# Fitting a minibinder to a TonB family domain

The binder covers a surface with two neighbouring parts: strands that expose hydrophobic side chains alongside a lysine and an arginine, and a methionine-rich helix. This surface belongs to a TonB family C-terminal domain-containing protein from Algoriphagus.

Target sequence: MKTNAKPIIMTTLMMFMIFFMNVQEGTAQTQEVHQEVDVMPQPPGGMSGLMAFMSENLKYPEQAKEKGVEGVVIVSFVVQKDGSISNPEILRGIGAGCDEEAIRVVKAFPSWTPGEKDGEKVNTQIQLPVKYML

Starting binder, 77 residues: LVIIIIIELFKLEEELEREYDEELDREARRNGGQGDEDSMMRLMRIIRNHNRRKRAIQRLKPLAYFLLFIEIHIHHQ

Co-folded model of the target and the binder:
């Protein structure tokens, strides 16, 4: 009866599956970062203040103007429970310097009002669209 | 059999990303620049819907992998 190879293969596959699940989900969580909360973080001055800040601070990259590049960049960042902004990254870019400019503006944000879950301030992930239109 | 389900989940995820890009591009061509609050609210809705759909697929992937593991081990009985 040839049974020894099957248990070894099964164990190996199981370890790979467990490893794959851990690698994909097991990024060390340094702080709880919530994607769904009871109260969303608020930019200073609300939506109108956010729009004003973006209008005043967002620069259309010269490279993008020359190439006629338009579109929406999606920037992810975390509003910490103290209101500070951290971990900005591009989820969807359009290139031509627009992605870098969107990151620069997000890094320039003043403190936001933090999000709340179950009555407590929490770290909250925000995905912000940044529109470039000539 | 279960491999087919996993392939279909990956295809669905690719289709969701393509639809997402198309929705964003369509909104980008609509009137309203960076300061337009209505445009921002529409974009936020697009993002929210995409994230909801993507989370649903991501919750199904571990189940599909688990079922594949079971199918393989049943075949080795």
């Amino acid at each position: 009866m040839k049974t020894n190879a099957k248990p070894i293969i099964m164990t190996t596959l199981m370890m790979f599956m467990i490893f794959f699940m851990n690698v994909q989900e097991g990024t060390a969580q340094t702080q709880e970062v919530h994607q769904e909360v009871d109260v969303m973080p608020q930019p200073p001055g609300g939506m109108s203040g956010l729009m004003a800040f973006m209008s005043e601070n967002l620069k259309y990259p010269e490279q993008a103007k020359e190439k006629g590049v338009e579109g929406v960049v999606i920037v992810s960042f975390v509003v910490q429970k103290d209101g500070s902004i951290s971990n900005p990254e591009i989820l969807r870019g359009i290139g031509a310097g627009c992605d870098e400019e969107a990151i620069r503006v997000v890094k320039a944000f003043p403190s936001w009002t933090p999000g709340e879950k179950d009555g407590e301030k929490v770290n909250t992930q925000i995905q912000l669209p940044v529109k470039y239109m000539l | 059999l279960v491999i087919i389900i996993i392939i279909e989940l990956f295809k669905l995820e690719e289709e969701l990303e393509r639809e997402y890009d198309e929705e964003l591009d369509r909104e980008a061509r609509r009137n309203g620049g960076q300061g337009d609050e209505d445009s921002m609210m529409r974009l936020m809705r697009i993002i929210r819907n995409h994230n909801r759909r993507k989370r649903a697929i991501q919750r199904l992937k571990p189940l599909a992998y688990f079922l594949l593991f079971i199918e393989i081990h049943i075949h080795h009985q």

All structures here are computed, and each effect on binding is judged from those models rather than measured.

Initially, binder helix 1 forms salt bridges with target R92, while the following loop hydrogen bonds to target K131. Helix 2 runs from target M47 and M51 across P129 to Q127 and E36. Each design applies edits to the running best, at first the starting binder, and is compared with it.

## Helix 1 and the target strands

What follows from A28->H in helix 1 and S39->L in helix 2?

Prediction: The design ranks lower. Histidine extends beyond alanine's contact with target G71 to V72, K131 and M133, but leucine cannot keep serine's hydrogen bond to target K131. The binder shifts, and its E27, R30 and G32 lose their backbone hydrogen bonds to that lysine, which may outweigh the added contact.

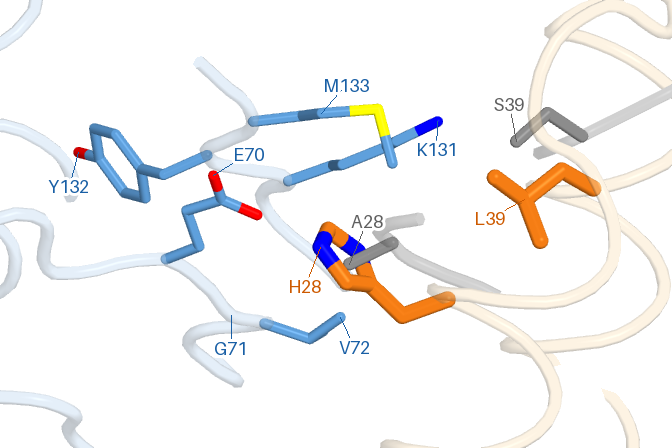
A28->H and S39->L near target G71, K131 and M133, with old side chains gray, new ones orange and target residues blue. These views use one predicted model apiece and draw its polar contacts as dashes; the discussion ignores those that don't recur across predictions.

How do E27->K and R30->Q, both in helix 1, affect binding?

Prediction: The pair is predicted to be neutral. Both positions give up backbone hydrogen bonds to target K131 as the binder moves, suggesting that these particular bonds are dispensable.

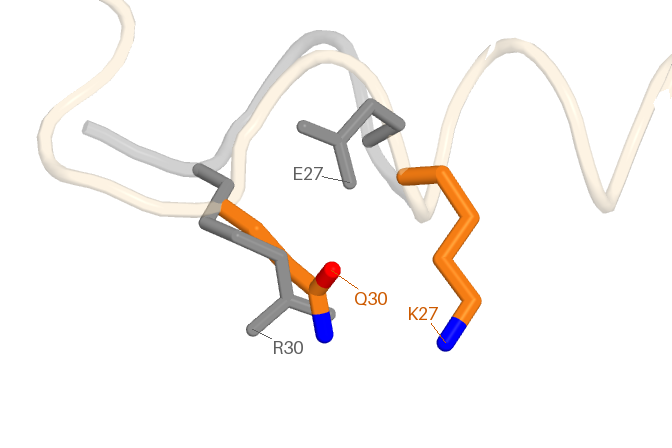
E27->K and R30->Q, with no target residue near enough to draw.

Where do L24->V in helix 1 and F66->H in helix 2 place the design?

Prediction: It ranks about level with the running best. Leucine rests against target I74 and R92, and valine against V72 and R92, so a smaller hydrophobic residue appears adequate. Binder position 66 has no lasting contact either way.

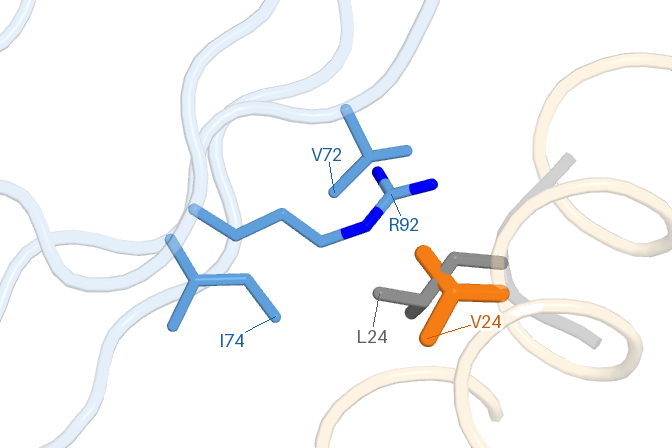
L24->V beside target V72, I74 and R92.

What is the effect of E27->L in helix 1 with Y65->I in helix 2?

Prediction: These edits are predicted to weaken binding. Binder position 27 loses its backbone hydrogen bond to target K131, binder Q34 leaves target M54, and position 65 stays off the interface. Similar losses were tolerated with E27->K, so the contacts do not explain the decline.

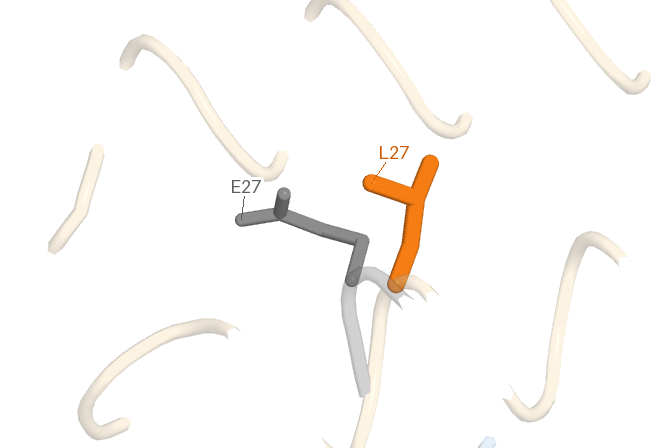
E27->L, with no target residue within drawing range.

## The loop, its flanking helices and the hydrophobic surface

How does the binder respond to Q34->I in the loop and I47->F in helix 2?

Prediction: The design ranks far lower. No reliable pose emerges, so the new contacts are unknown. Glutamine had hydrogen bonded to the backbone of target K131, and isoleucine had fitted against target I74, Q127 and P129. Losing the amide or adding a bulky ring could each be responsible.

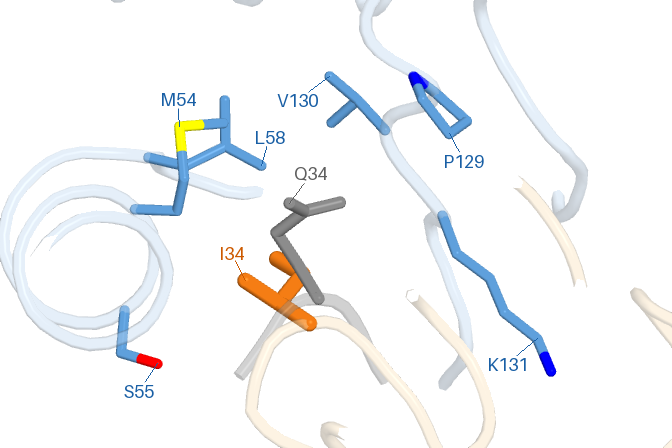
Q34->I with target M54, L58, V130 and K131.

What happens when E27->M in helix 1 accompanies M40->E and N51->F in helix 2?

Prediction: The combination is predicted to be deleterious. Binder M40 lies among target M47, M51, L128 and P129; glutamate keeps only M51 of these and forms a salt bridge with target K131. Binder positions 27 and 51 lose their hydrogen bonds to target K131 and Q127, and the pose changes. A charge may suit the hydrophobic patch poorly, though its effect is not isolated.

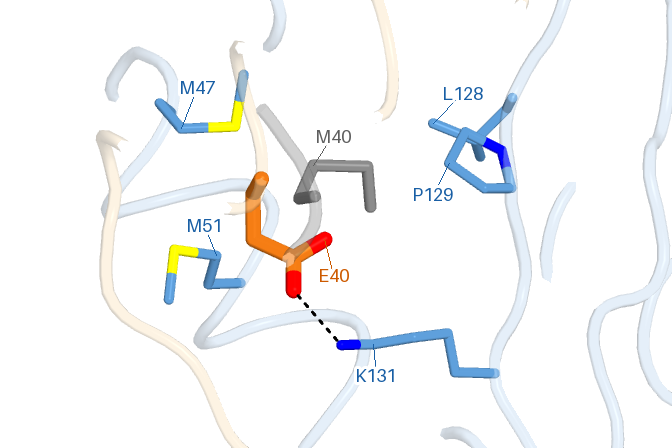
M40->E among target M47, M51, P129 and K131.

How does L24->P in helix 1 fare with G32->Y in the loop?

Prediction: It ranks lower. Proline trades leucine's contacts with target I74 and R92 for V72. Tyrosine reaches target M133 and bonds to the L134 backbone, replacing glycine's bond to target K131. Binder D21 also loses its salt bridge to target R92. Proline may distort the helix, or the loop may need glycine's flexibility.

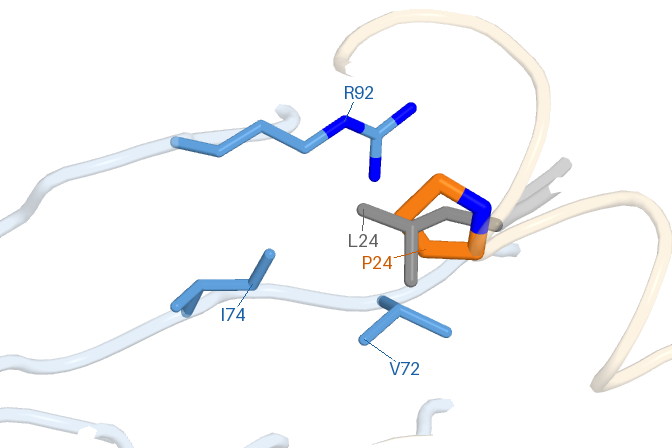
L24->P next to target V72, I74 and R92.

What do L24->Q in helix 1 and Q34->M in the loop do together?

Prediction: They are predicted to impair binding. Binder position 24 keeps target R92 but loses I74. Methionine preserves the loop's contacts with target M54, L58 and V130, without the hydrogen bond to the K131 backbone. Either loss could matter.

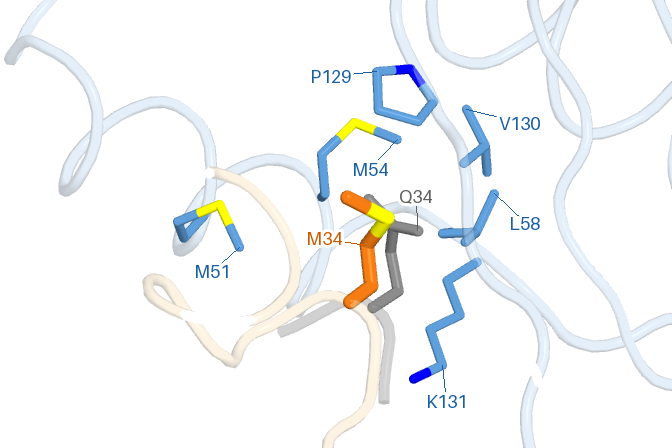
Q34->M against target M54, L58, V130 and K131.

## Helix 2 and the surface around target P129

Where does a design with L43->V and I47->N, both in helix 2, rank?

Prediction: It falls far below the running best. The original side chains together cover target V72, I74, Q127 and P129, whereas the edited binder cannot be placed with confidence. Shortening both and making one polar plausibly removes too much hydrophobic contact.

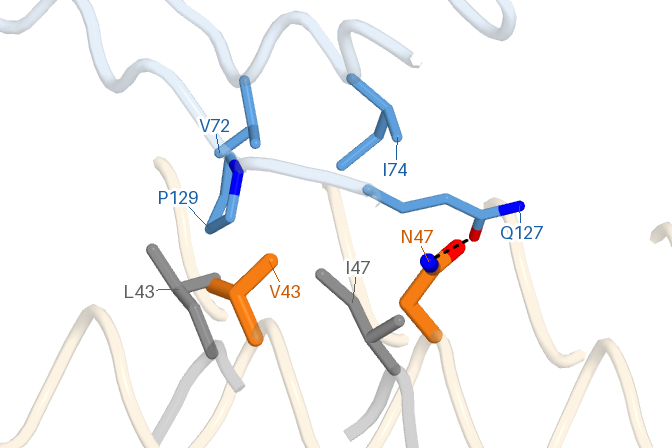
L43->V and I47->N with target V72, I74, Q127 and P129.

What comes of G32->D in the loop and E37->A in helix 2?

Prediction: Modelled binding is about unchanged. Aspartate lacks glycine's backbone bond to target K131, and alanine only grazes target M47 and M51, where glutamate had leaned on M47. Neither original contact seems essential here.

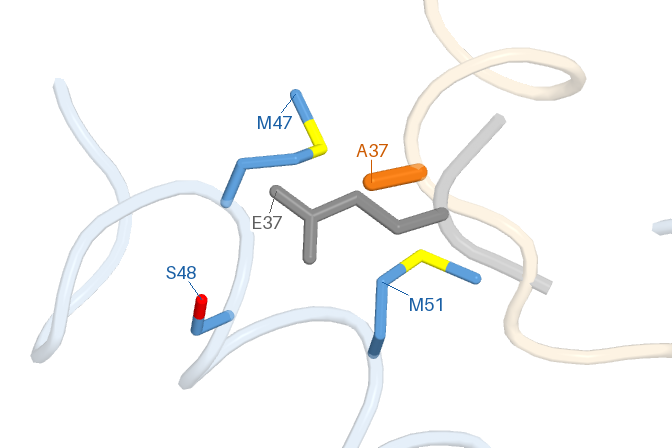
E37->A near target M47, S48 and M51.

How do L24->S in helix 1 and R55->N in helix 2 change the ranking?

Prediction: The design ranks much lower. Serine loses leucine's contacts with target I74 and R92, and asparagine loses arginine's salt bridge to target E36. The binder shifts, breaking the bridge from its D25 to target R92 as well. Releasing both helices at once may explain the size of the drop.

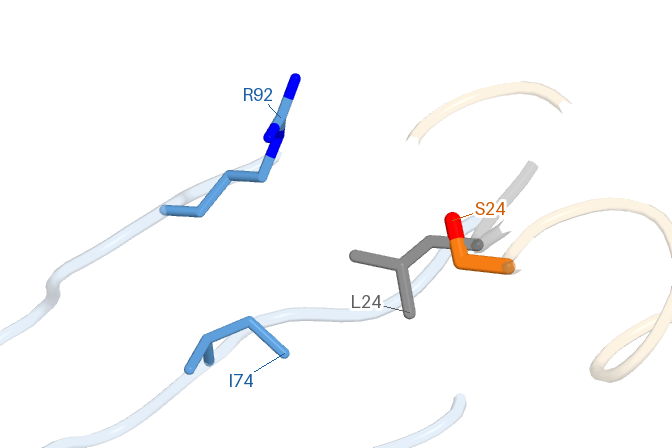
L24->S beside target I74 and R92.

What results from G33->E in the loop with I47->Q and R55->Y in helix 2?

Prediction: The set is predicted to be neutral. Glutamine leaves target P129 but stays against I74 and Q127, hydrogen bonding to the latter. Binder E33 and Y55 make no stable contact. In the shifted pose, a new salt bridge from binder R29 to target E70 may help offset those lost with target E36 and R92.

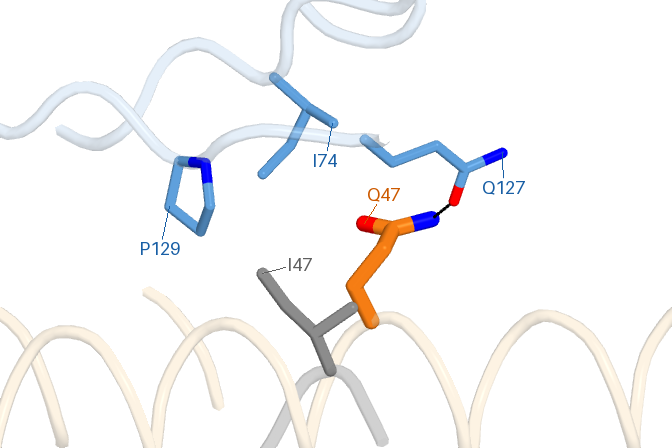
I47->Q with target I74, Q127 and P129.

What does R30->K in helix 1 do alongside L43->V in helix 2?

Prediction: Binding is predicted to weaken. Lysine retains the backbone hydrogen bond to target K131, while valine keeps target P129 but no longer reaches V72. The shorter side chain at position 43 is therefore the likelier cause.

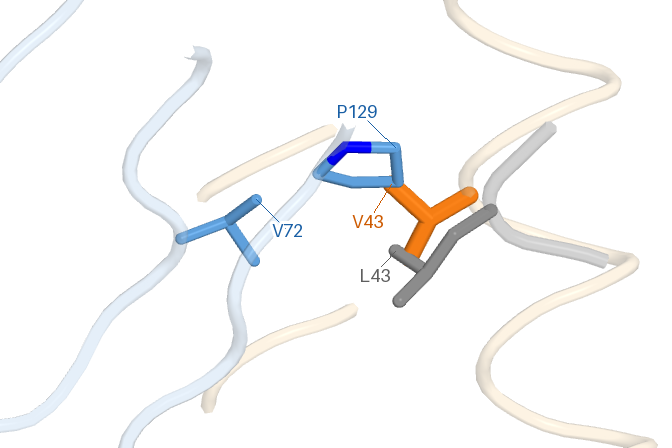
L43->V near target V72 and P129.

How does the design fare with G35->Y in the loop and M40->Q in helix 2?

Prediction: It ranks higher and becomes the running best, so both edits carry forward. Where glycine only brushed the target, tyrosine lies against target M51 and K131 and hydrogen bonds to the backbone of P129 and K131. Glutamine keeps methionine's contacts with target M47 and M51, exchanging those with L128 and P129 for a hydrogen bond to the P129 backbone. The binder shifts, bringing its R29 onto target M133. The pair probably helps by covering hydrophobic surface while satisfying backbone polar groups, though neither edit can be credited alone.

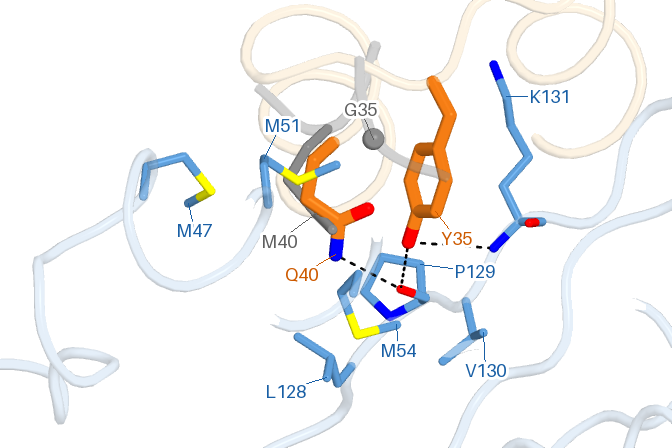
G35->Y and M40->Q among target M47, M51, P129 and K131.

## Along the two binder helices

What is the outcome of Y20->R, D21->N and N31->G, all in helix 1?

Prediction: They are predicted to improve binding, and all three join the running best. Arginine keeps tyrosine's contact with target I74, asparagine touches target R92 without aspartate's salt bridge, and position 31 now skims target K131. Binder L24 moves from target R92 to V72, and binder D25 gains a hydrogen bond to the target V72 backbone. The benefit may come from this reseating of the helix.

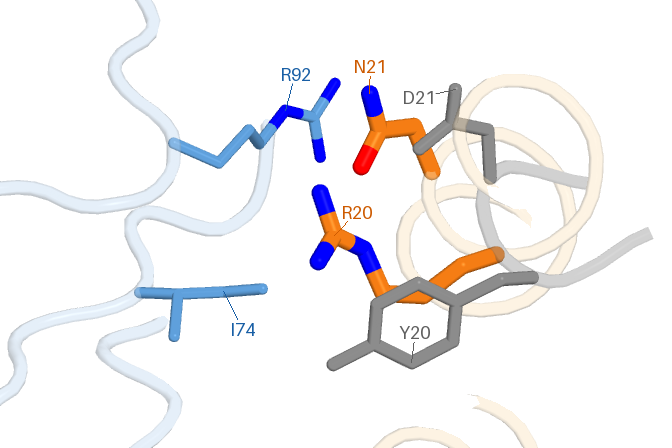
Y20->R and D21->N beside target I74 and R92.

What happens with R20->D and R29->K in helix 1, plus L43->P in helix 2?

Prediction: The edits are predicted to be strongly deleterious. The replaced residues had touched target I74, M133, P129 and K131, and no dependable pose remains. Proline disrupting helix 2 is a plausible cause, although the charge reversal at position 20 could contribute.

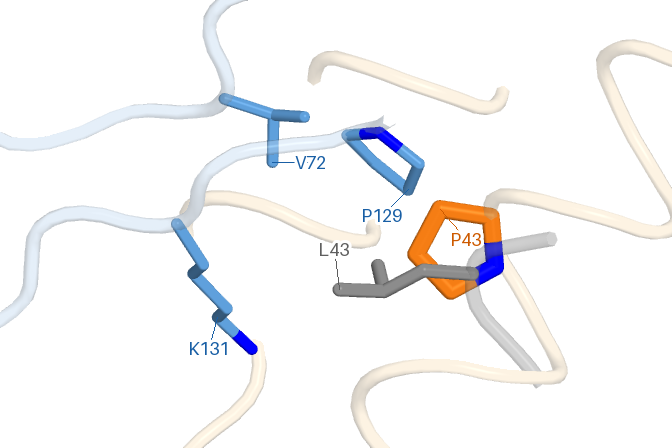
L43->P with target V72, P129 and K131.

How do A28->W in helix 1 and M41->V in helix 2 compare with the running best?

Prediction: This design ranks lower. Tryptophan keeps alanine's contacts with target K131 and M133, spreads over E70, G71 and V72, and bonds to the Y132 backbone. Valine makes fuller contact with target M47. However, binder L24 and D25 lose target V72, and binder R29 loses target M133. As with histidine, bulk at position 28 seems to cost its neighbours their contacts.

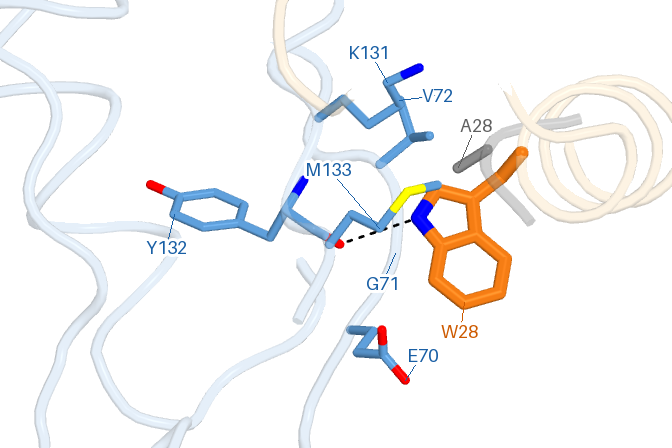
A28->W near target E70, V72, K131, Y132 and M133.

What effect do E13->L in helix 1 and N49->D in helix 2 have?

Prediction: The ranking stays about the same. Neither position engages the target steadily before or after, and a new contact between binder F69 and target T12 brings no evident advantage.

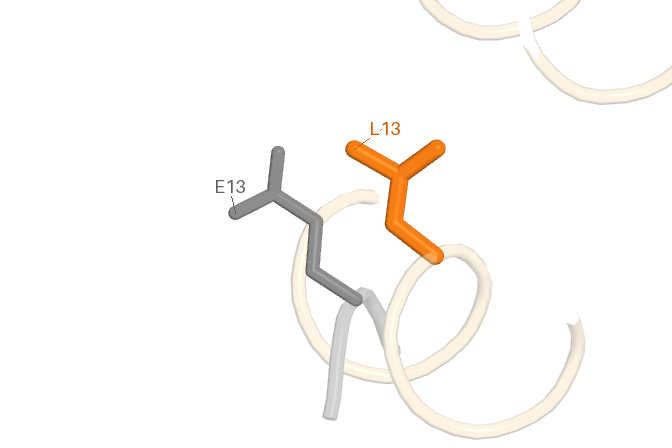
E13->L, with no target residue close enough to show.

And if E13->L is paired with R48->K in helix 2?

Prediction: This pairing is predicted to be neutral. Old and new side chains alike lack persistent target contacts, which probably explains the indifference.

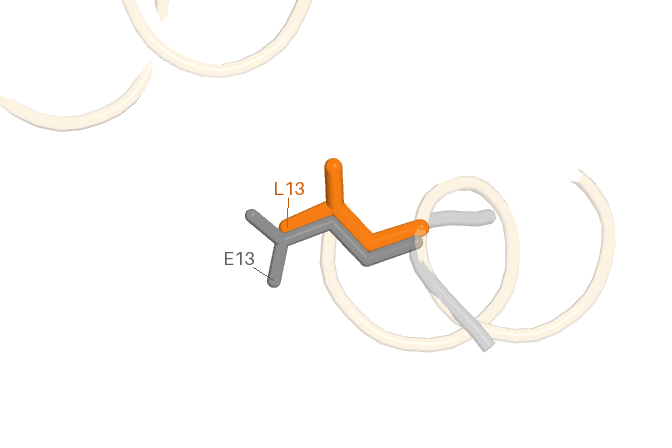
E13->L with the old binder overlaid on the new pose and no target residue near enough to draw.

## The interface as a whole

The best design overall carries Y20->R, D21->N, N31->G, G35->Y and M40->Q. It ranks far higher than the starting binder, and its interface is predicted with confidence.

Final sequence: LVIIIIIELFKLEEELERERNEELDREARRGGGQYDEDSQMRLMRIIRNHNRRKRAIQRLKPLAYFLLFIEIHIHHQ

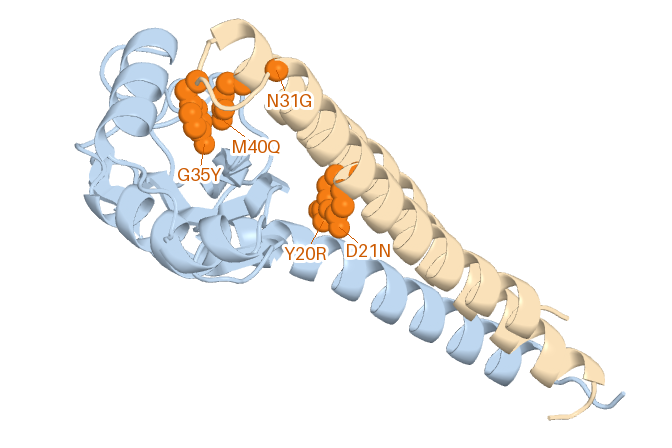
The final complex, with the target pale blue, the binder pale orange and side chains that differ from the start as orange spheres.

At the centre, the predictions favor uncharged side chains that combine packing with hydrogen bonding. Binder Y35 and Q40, introduced together, cover the target's methionines and bond to its backbone at K131 and P129. Polar binder residues Q34 and S39 also bond to target K131, and designs with hydrophobic replacements there rank lower.

On helix 1, the favored arrangement has a hydrophobic residue at 24 against target V72 and I74, aspartate at 25 pairing with target R92, and a small residue at 28. On helix 2, it has binder L43, M44 and I47 around target P129, with glutamine tolerated at 47 in one combination. Binder N51 and R55 add polar links to target Q127 and E36, although the latter link is not always needed.

The predictions argue against proline within these helices, bulk at 28, a polar residue at 24, a negative charge at 40 and a shortened side chain at 43. Because the edits come in combinations, each of these cautions is an inference. Extra contact at one position appears useful only when the surrounding interface can accommodate it.